# Reviewing an antibody Fv against a MoaD/ThiS family protein

The starting design is an antibody Fv, with a heavy chain (HC) and a light chain (LC), modelled against a MoaD/ThiS family protein from Sphingomonas chungangi.

Target sequence, possibly a single domain: MKSIPWNDMAVLLVEAPGGREIAAEGTLRQMVNRIAARPPSEWHRFAISLPDRRVAPFAYENDDVVVLVDAIRRGADQPR

Starting design: VH: EVQLVESGGGLVQPGKSLKLSCEASGFTFSSKDMHWVRQAPGRGLESVAYISNKSRSIKYADAVKGRFTVSRDNAKNLLFLQMNILKSEDTAMYYCARLSVTSGYWGQGTMVTVSS VL: DIQMTQSPSSLPASLGDRVTINCQASQDLLKFLNWYQQKPGKAPKLLIYYANHLEDGVPSRFSGSGSGRDSSFTISSLESEDIGSYYCQQTFNRLVTFGPGTKLEIK

Computed backbone of the complex, before any changes:
């Protein structure tokens, strides 16, 4: 995954019986931390929208979520 | 070049079964979510089924739930739609599609006609 | 389930006209909305994705706008090859849904 826009505005989506729902809003970092706090078996239920971006990425889905959680756990979201 | 080729359509009687196939090429099939979309003659587009890249998530339109089963074989780049208990209202062109937030690739369609 | 509506259902227009098609959803889609063109006997073709991004190879006279529940699609100057049906599509849910379509005709 290329440069990850950790400080961009993001919307967390979650699968529910009636379809997707908005679960939270904040920075991408904050949304990824919320997912990471859940058991890995639940991560497939989440997606992230980046509605203010003018260039890709516009959303993270499926296997993207695993990549983002791995990156944040390695400290890739922190300035050096 | 992304290519999707549907097959298995035809004329069937109500209550019978039919299995559609879609052969994918030109992309990493196992990394992409896939869809079946149908269009009755002279009508609009109707989503039928969704299957995620690893088959962990599967969704059906209410009209086909319990009668149709979507599946995929990622080793062979194949998508399937098993259609059971067919009804006249299932008559449509059936498209294999790779749809996402940023993309939309469609096959040519395969025609299914359900008639007494 | 997300219900989609489109207006108008049929749109006769003259060459060179500015054409606008509207799409409404039963819930907030954010920017998870695409626009398709379908010509008779052909599969649908993606024109606009993520509400307002032009697909590669699509002429610049096509555009999309809006977010949330209300979106629109515009052809700035209608050309004869633009005849066909136009569909909005929500991509908010895994199972996508389409608007009922707008049939664009040259008068």
């Amino acid at each position: 995954m290329k440069s990850i826009p950790w400080n961009d505005m993001a919307v967390l989506l979650v699968e529910a019986p009636g379809g997707r729902e908005i679960a939270a809003e904040g920075t991408l970092r904050q949304m990824v931390n919320r997912i990471a706090a859940r058991p890995p078996s639940e991560w497939h239920r989440f997606a992230i929208s980046l509605p203010d971006r003018r260039v890709a990425p516009f959303a993270y889905e499926n296997d993207d979520v695993v990549v983002l959680v791995d990156a944040i756990r390695r400290g890739a979201d922190q300035p050096r | 070049e992304v290519q999707l080729v549907e097959s298995g359509g035809g004329l069937v009687q109500p209550g019978k079964s039919l299995k559609l196939s879609c052969e994918a090429s030109g992309f990493t099939f196992s990394s992409k979510d896939m869809h079946w979309v149908r269009q009755a003659p002279g009508r609009g587009l109707e989503s039928v089924a969704y299957i995620s890249n690893k088959s962990r998530s599967i969704k059906y339109a209410d009209a086909v739930k319990g009668r149709f089963t979507v599946s995929r074989d990622n080793a062979k780049n194949l998508l399937f739609l098993q259609m059971n208990i067919l009804k006249s209202e299932d008559t449509a062109m059936y498209y294999c599609a790779r749809l996402s937030v940023t993309s939309g690739y469609w096959g040519q369609g395969t025609m299914v006609t359900v008639s007494s | 389930d997300i219900q989609m509506t489109q207006s108008p259902s049929s749109l006769p227009a003259s060459l060179g006209d500015r054409v606008t098609i509207n799409c409404q959803a039963s819930q907030d889609l954010l920017k998870f909305l695409n626009w398709y063109q379908q010509k008779p006997g052909k599969a649908p073709k993606l024109l606009i994705y993520y509400a307002n991004h032009l697909e590669d190879g699509v002429p610049s006279r096509f555009s999309g706008s809006g977010s949330g529940r209300d979106s629109s699609f515009t052809i700035s100057s209608l050309e004869s090859e633009d005849i066909g049906s136009y569909y909005c599509q929500q991509t908010f849910n895994r199972l996508v849904t389409f608007g009922p379509g707008t049939k664009l005709e040259i008068k």

Numbering runs sequentially along each chain, and residues without an HC or LC label belong to the target. All structures and binding changes are computed, and none has been checked by measurement.

The LC loops cover the target's Val11, Leu13, Ile22 and Phe58 and hydrogen-bond to Arg20 and Ser49. LC Arg94 and HC Lys59 form salt bridges with Glu15, while HC Asp33 and HC Asn53 hydrogen-bond to Asn62 and Asp63, respectively. Each step is built on, and compared with, the best design so far.

## Step 1: HC Asp33Glu, LC Tyr50Phe, LC Arg94His

These swaps are predicted to be very harmful. LC Phe50 lacks the hydroxyl that bonded to Ser49 and the Phe58 backbone, and LC His94 gives up the Glu15 salt bridge. HC Glu33 loses the Asn62 hydrogen bond and sits near like-charged Glu61. Any of these could contribute.

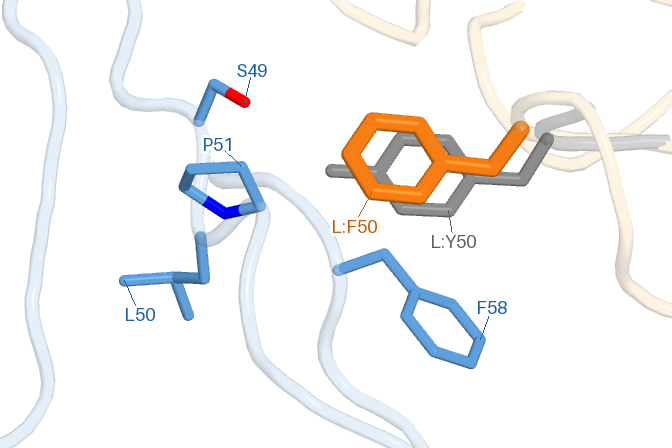
LC Tyr50Phe beside Ser49, Pro51 and Phe58, with the old side chain gray, the new one orange and target residues blue. Here and below, any dashes link polar atoms that lie close in one sampled model; the text goes by what most predictions agree on, which may be fewer bonds.

## Step 2: HC Asn53Asp, LC Tyr49Met, LC Thr91Gly

The modelled interaction gets stronger, and all three swaps carry forward. HC Asp53 trades a hydrogen bond to Asp63 for packing against Asn62, despite the neighbouring negative charge. LC framework position 49 still only grazes Phe58, as LC position 91 does Arg20. The contacts leave the gain unexplained.

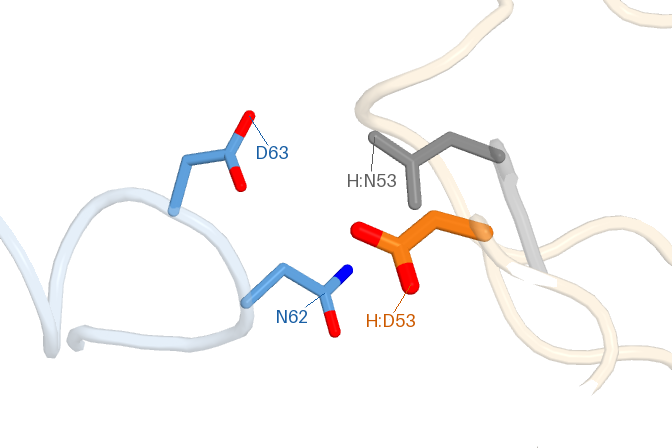
HC Asn53Asp beside Asn62 and Asp63.

## Step 3: HC Asp33Gly, HC Arg56Phe, LC Phe92Met

Predicted binding weakens sharply. HC Gly33 has no side chain to bond with Asn62, and HC Phe56 still rests on His44 but carries no charge. LC Met92 contacts Leu13 and Arg20, though a flexible chain may replace a flat ring poorly.

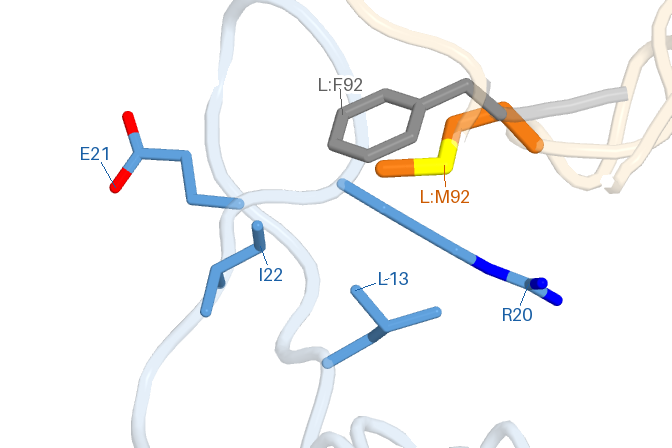
LC Phe92Met among Leu13, Arg20 and Ile22.

## Step 4: HC Asp53Ser, LC Phe32Leu, LC Arg94Ile

The modelled interaction becomes much weaker. LC Ile94 still lies against Glu15, but cannot supply the salt bridge or the bond to the His44 backbone. That loss plausibly outweighs the hydrogen bond HC Ser53 gains to Asp63. LC Leu32 also draws back from Leu13 and Ser49.

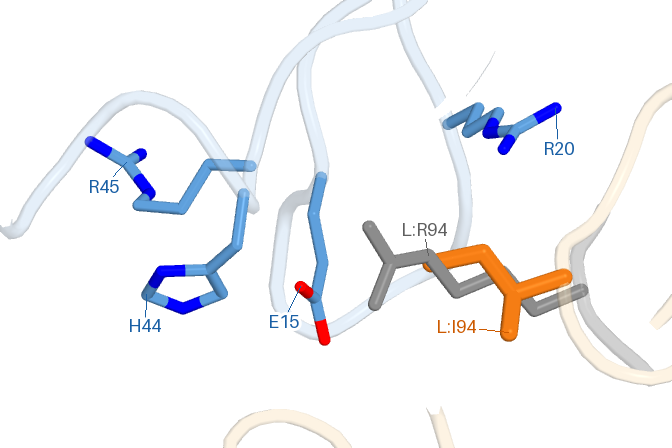
LC Arg94Ile beside Glu15, Arg20 and His44.

## Step 5: HC Arg56Ile, LC Gly91Met, LC Phe92Met

This combination is predicted to do considerable harm. HC Ile56 keeps the His44 contact. Both methionines make backbone hydrogen bonds to Arg20, but the aromatic packing against it is gone. Added bulk in CDR-L3 may also matter.

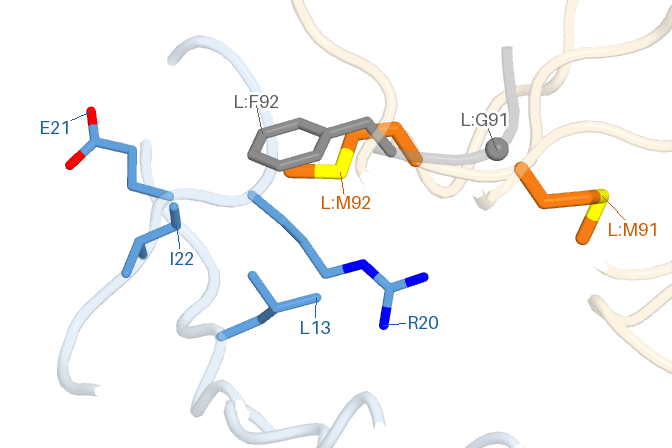
LC Phe92Met and LC Gly91Met near Leu13, Arg20 and Ile22.

## Step 6: LC Tyr50Leu, LC Gly91Tyr, LC Asn93Ser

The modelled interaction is far weaker, and the complex cannot be placed reliably. The swaps remove the tyrosine that met Ser49, Pro51 and Phe58 and the asparagine that bonded to Arg20, while putting a ring where glycine was. What the new side chains touch is unknown.

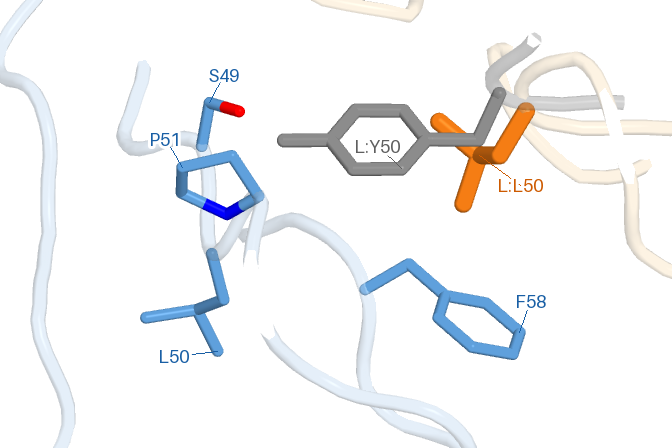
LC Tyr50Leu with Ser49, Pro51 and Phe58.

## Step 7: HC Ser31Val, HC Lys54Asn, LC Asn93Gln

A large loss in binding is predicted. Neutral HC Asn54 drops the Asp63 salt bridge, a plausible cause, and HC Val31 hardly reaches that residue. LC Gln93 keeps the bond to the Arg20 backbone and adds packing on Gly19 and Arg20.

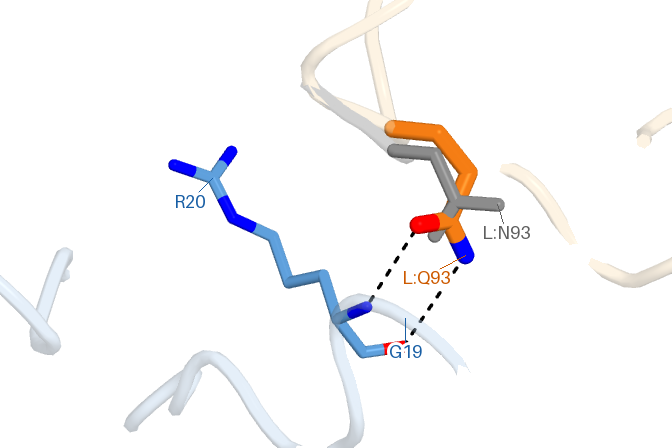
LC Asn93Gln beside Gly19 and Arg20.

## Step 8: LC Gly91Arg

This swap is predicted to be harmful. Where glycine only brushed Arg20, arginine forms a salt bridge with Glu61. The cost of accommodating and desolvating a long, charged side chain may exceed what the pair returns.

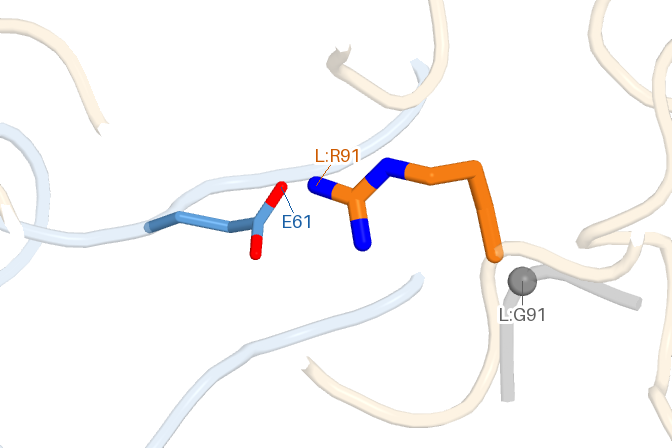
LC Gly91Arg with Glu61.

## Step 9: HC Asp33Gln, LC Leu30Met, LC Arg94Lys

The modelled interaction weakens greatly, which the contacts do little to explain. HC Gln33 keeps the Asn62 bond, LC Lys94 holds both Glu15 and His44, and LC Met30 adds Val11 to its Ile22 contact. Elsewhere, LC Lys31 loses its bond to the Pro51 backbone.

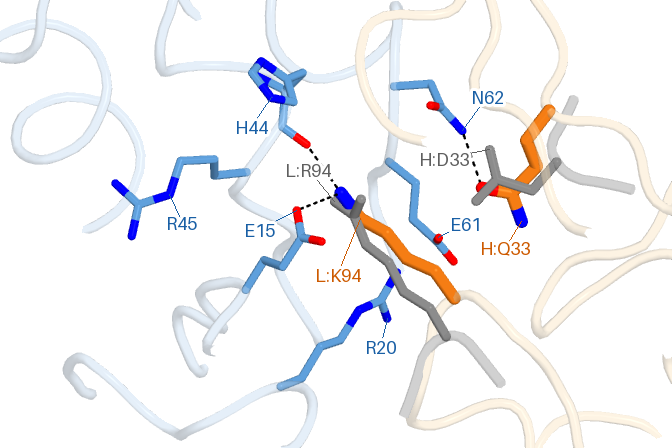
LC Arg94Lys and HC Asp33Gln with Glu15, His44, Glu61 and Asn62.

## Step 10: HC Lys54Trp, HC Lys59Arg, LC Arg94Lys

Together these are predicted to be harmful. HC Arg59 preserves its salt bridge to Glu15, but this time LC Lys94 loses both its own bridge and the His44 bond. HC Trp54 abandons Asp63 and finds no lasting partner. Two lost charge pairs are a likely cost.

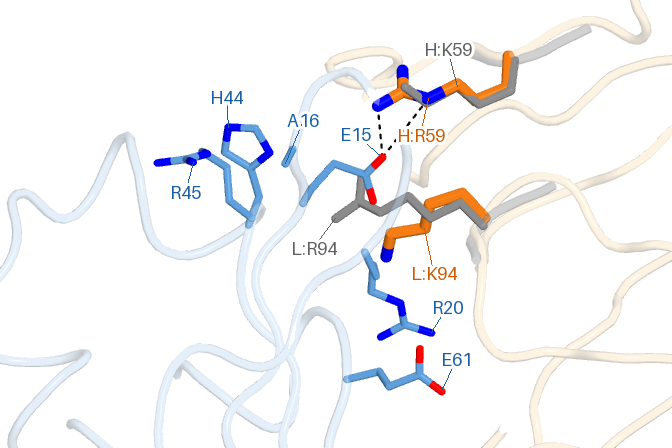
LC Arg94Lys and HC Lys59Arg around Glu15, Arg20 and His44.

## Step 11: LC His53Phe

The swap is predicted to be harmless but brings no gain, so it is not kept. Either ring lies against Arg54 and Phe58, suggesting that a flat surface is what counts here. LC Lys31 loses its Pro51 hydrogen bond without apparent cost.

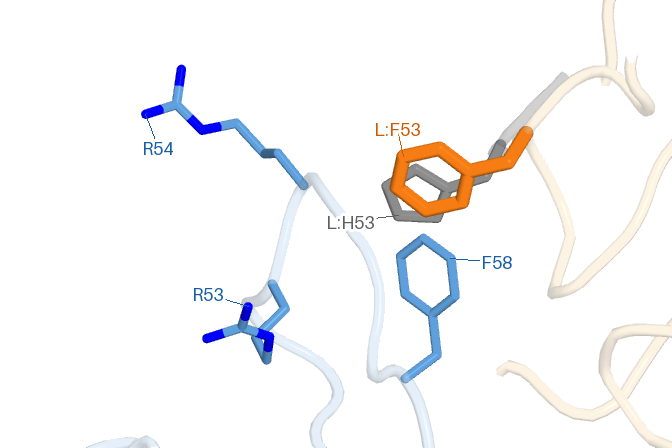
LC His53Phe beside Arg53, Arg54 and Phe58.

## Step 12: LC Asn52Glu

Predicted binding is essentially unchanged, and the swap is left out. Neither side chain holds a contact with the target, so the added charge probably faces solvent.

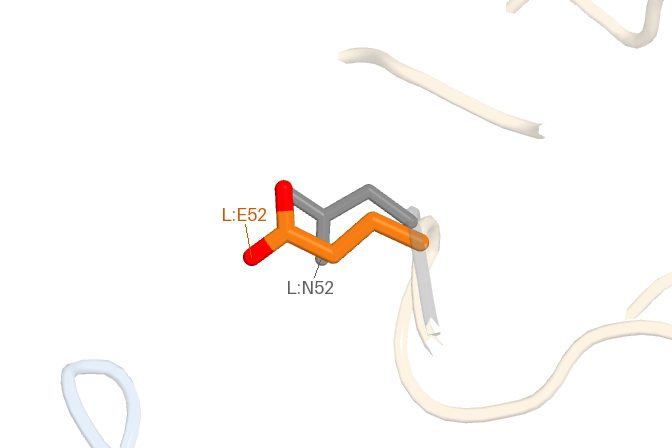
LC Asn52Glu, with no target residue close enough to draw.

## Step 13: HC Ser31Met, HC Asp53Tyr, LC Phe92Met

The modelled interaction comes out much weaker. HC Met31 packs against Asp63 and HC Tyr53 against Asn62, bringing bulk to a polar patch. LC Met92 still meets Arg20, but neighbouring LC Asn93 loses its bond there, hinting at a disturbed loop.

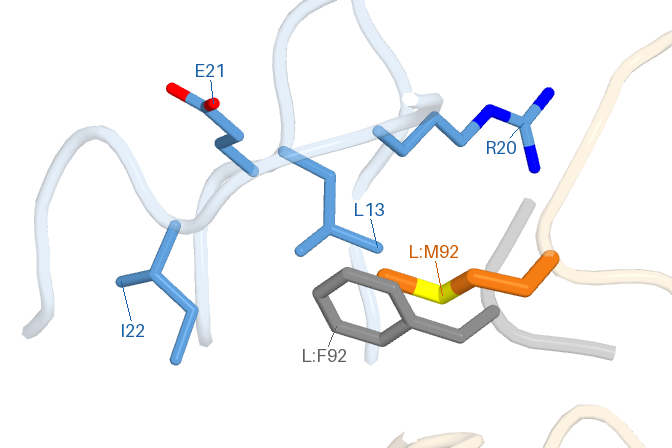
LC Phe92Met near Leu13, Arg20 and Ile22.

## Step 14: HC Ser100Leu

Leucine here is predicted to be harmful. Like serine, it only skims Glu61, so the direct contacts explain little. A larger nonpolar group may suit this acidic neighbourhood poorly or shift CDR-H3.

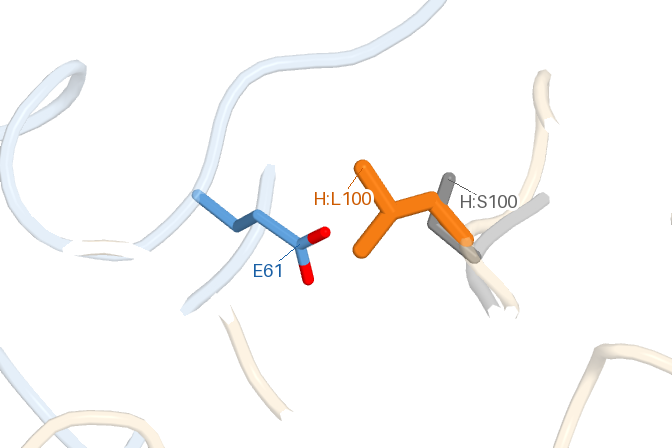
HC Ser100Leu near Glu61.

## Step 15: HC Val101Gly

This swap is predicted to be helpful and joins the best design so far. Only a faint contact with Ala59 is lost locally. HC Ser31 now packs on Asp63 and LC Phe92 gains a backbone bond to Arg20, although HC Lys59 loses its Glu15 bridge. Trimming CDR-H3 may let the other loops settle.

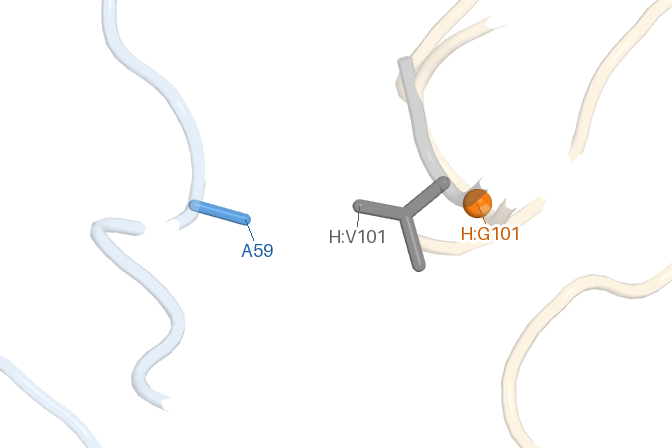
HC Val101Gly near Ala59.

## Step 16: LC Lys31Tyr

The modelled interaction weakens markedly. Tyrosine keeps the packing on Pro51 but loses the hydrogen bond to its backbone. That bond vanished harmlessly in step 11, so the ring's bulk or the missing charge may matter more.

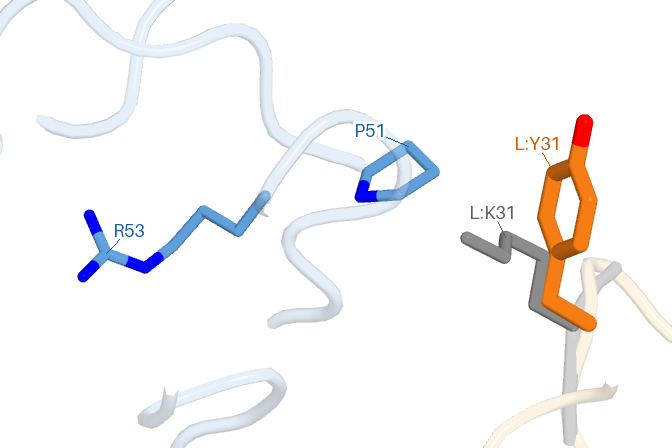
LC Lys31Tyr beside Pro51 and Arg53.

## Step 17: HC Ser31Gly, LC Leu30Phe, LC Arg94Lys

The set is predicted to be harmful. LC Lys94 touches Glu15 without the salt bridge or the His44 bond. HC Gly31 keeps a backbone bond to Asn62 but loses serine's hold on Asp63, while LC Phe30 retains Ile22. The missing polar contacts are the likeliest cause.

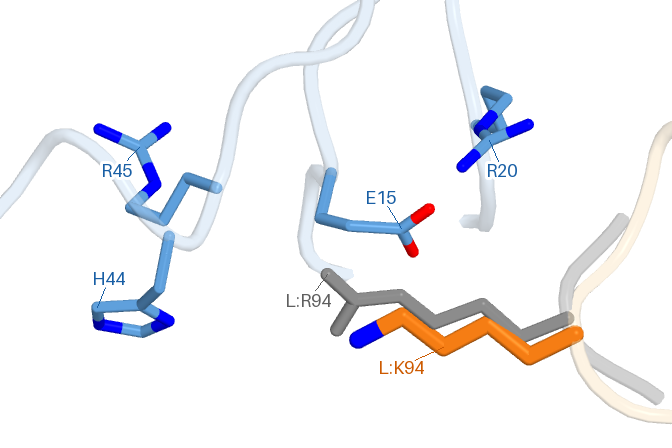
LC Arg94Lys with Glu15, Arg20 and His44.

## Step 18: LC Leu30Ile, LC Phe32Leu, LC His53Phe

The modelled interaction strengthens, and the swaps are kept. LC Ile30 shifts from Ile22 to Val11, and LC Phe92 picks up Ile22. LC Leu32 sits lightly on Leu13 and Ser49. LC Phe53 still covers Arg54 and Phe58 but drops a bond to the Arg53 backbone, and the HC Lys59 bridge to Glu15 returns. Repacking may explain the gain, though no single swap can be credited.

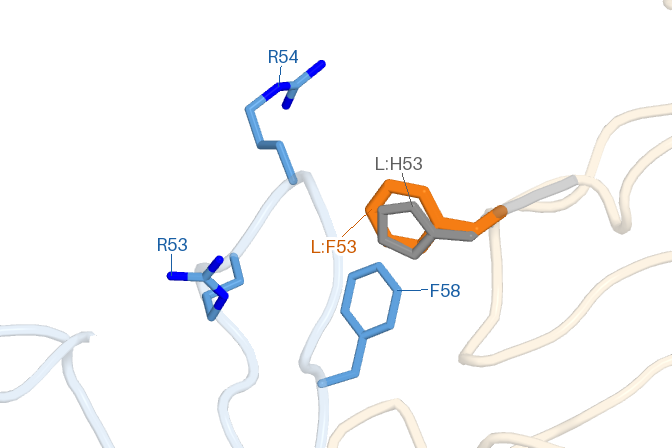
LC His53Phe with Arg53, Arg54 and Phe58.

## The resulting design

The step 18 design is the best overall. It combines the swaps of steps 2, 15 and 18, has a confidently modelled interface, and is predicted to bind far more strongly than the start.

Final design: VH: EVQLVESGGGLVQPGKSLKLSCEASGFTFSSKDMHWVRQAPGRGLESVAYISDKSRSIKYADAVKGRFTVSRDNAKNLLFLQMNILKSEDTAMYYCARLSGTSGYWGQGTMVTVSS VL: DIQMTQSPSSLPASLGDRVTINCQASQDLIKLLNWYQQKPGKAPKLLIMYANFLEDGVPSRFSGSGSGRDSSFTISSLESEDIGSYYCQQGFNRLVTFGPGTKLEIK

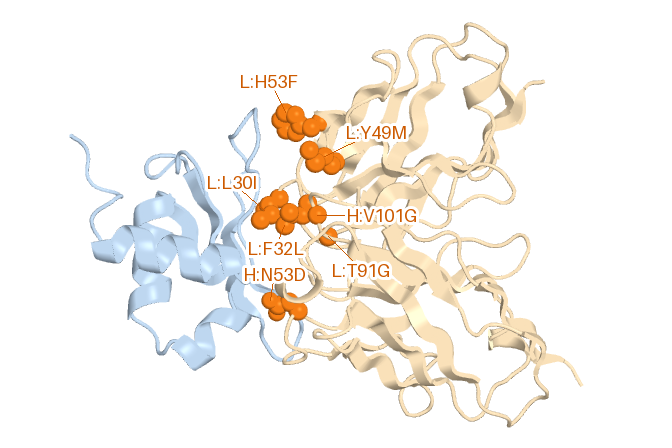
The whole final complex, with the target pale blue, the binder pale orange and side chains that differ from the start as orange spheres.

## What this target wants from a binder

The predictions favor aromatic packing framed by polar contacts. LC Phe92 covers Leu13, Arg20, Glu21 and Ile22, with aliphatic LC Ile30 on Val11. LC Tyr50 packs on Pro51 and Phe58 while bonding to Ser49, and histidine or phenylalanine serves at LC position 53.

They also favor LC Arg94 for Glu15 and the His44 backbone, HC Lys54 for Asp63, and HC Asp33 and HC Ser31 along Asn62 and Asp63. Every replacement of these four, LC Tyr50 or LC Phe92 accompanies weaker predicted binding, though always alongside other swaps.

Single swaps give the firmest guidance: the predictions favor lysine at LC 31, glycine at LC 91 and HC 101, and serine at HC 100. They argue against adding bulk at these positions, even when it brings a new salt bridge.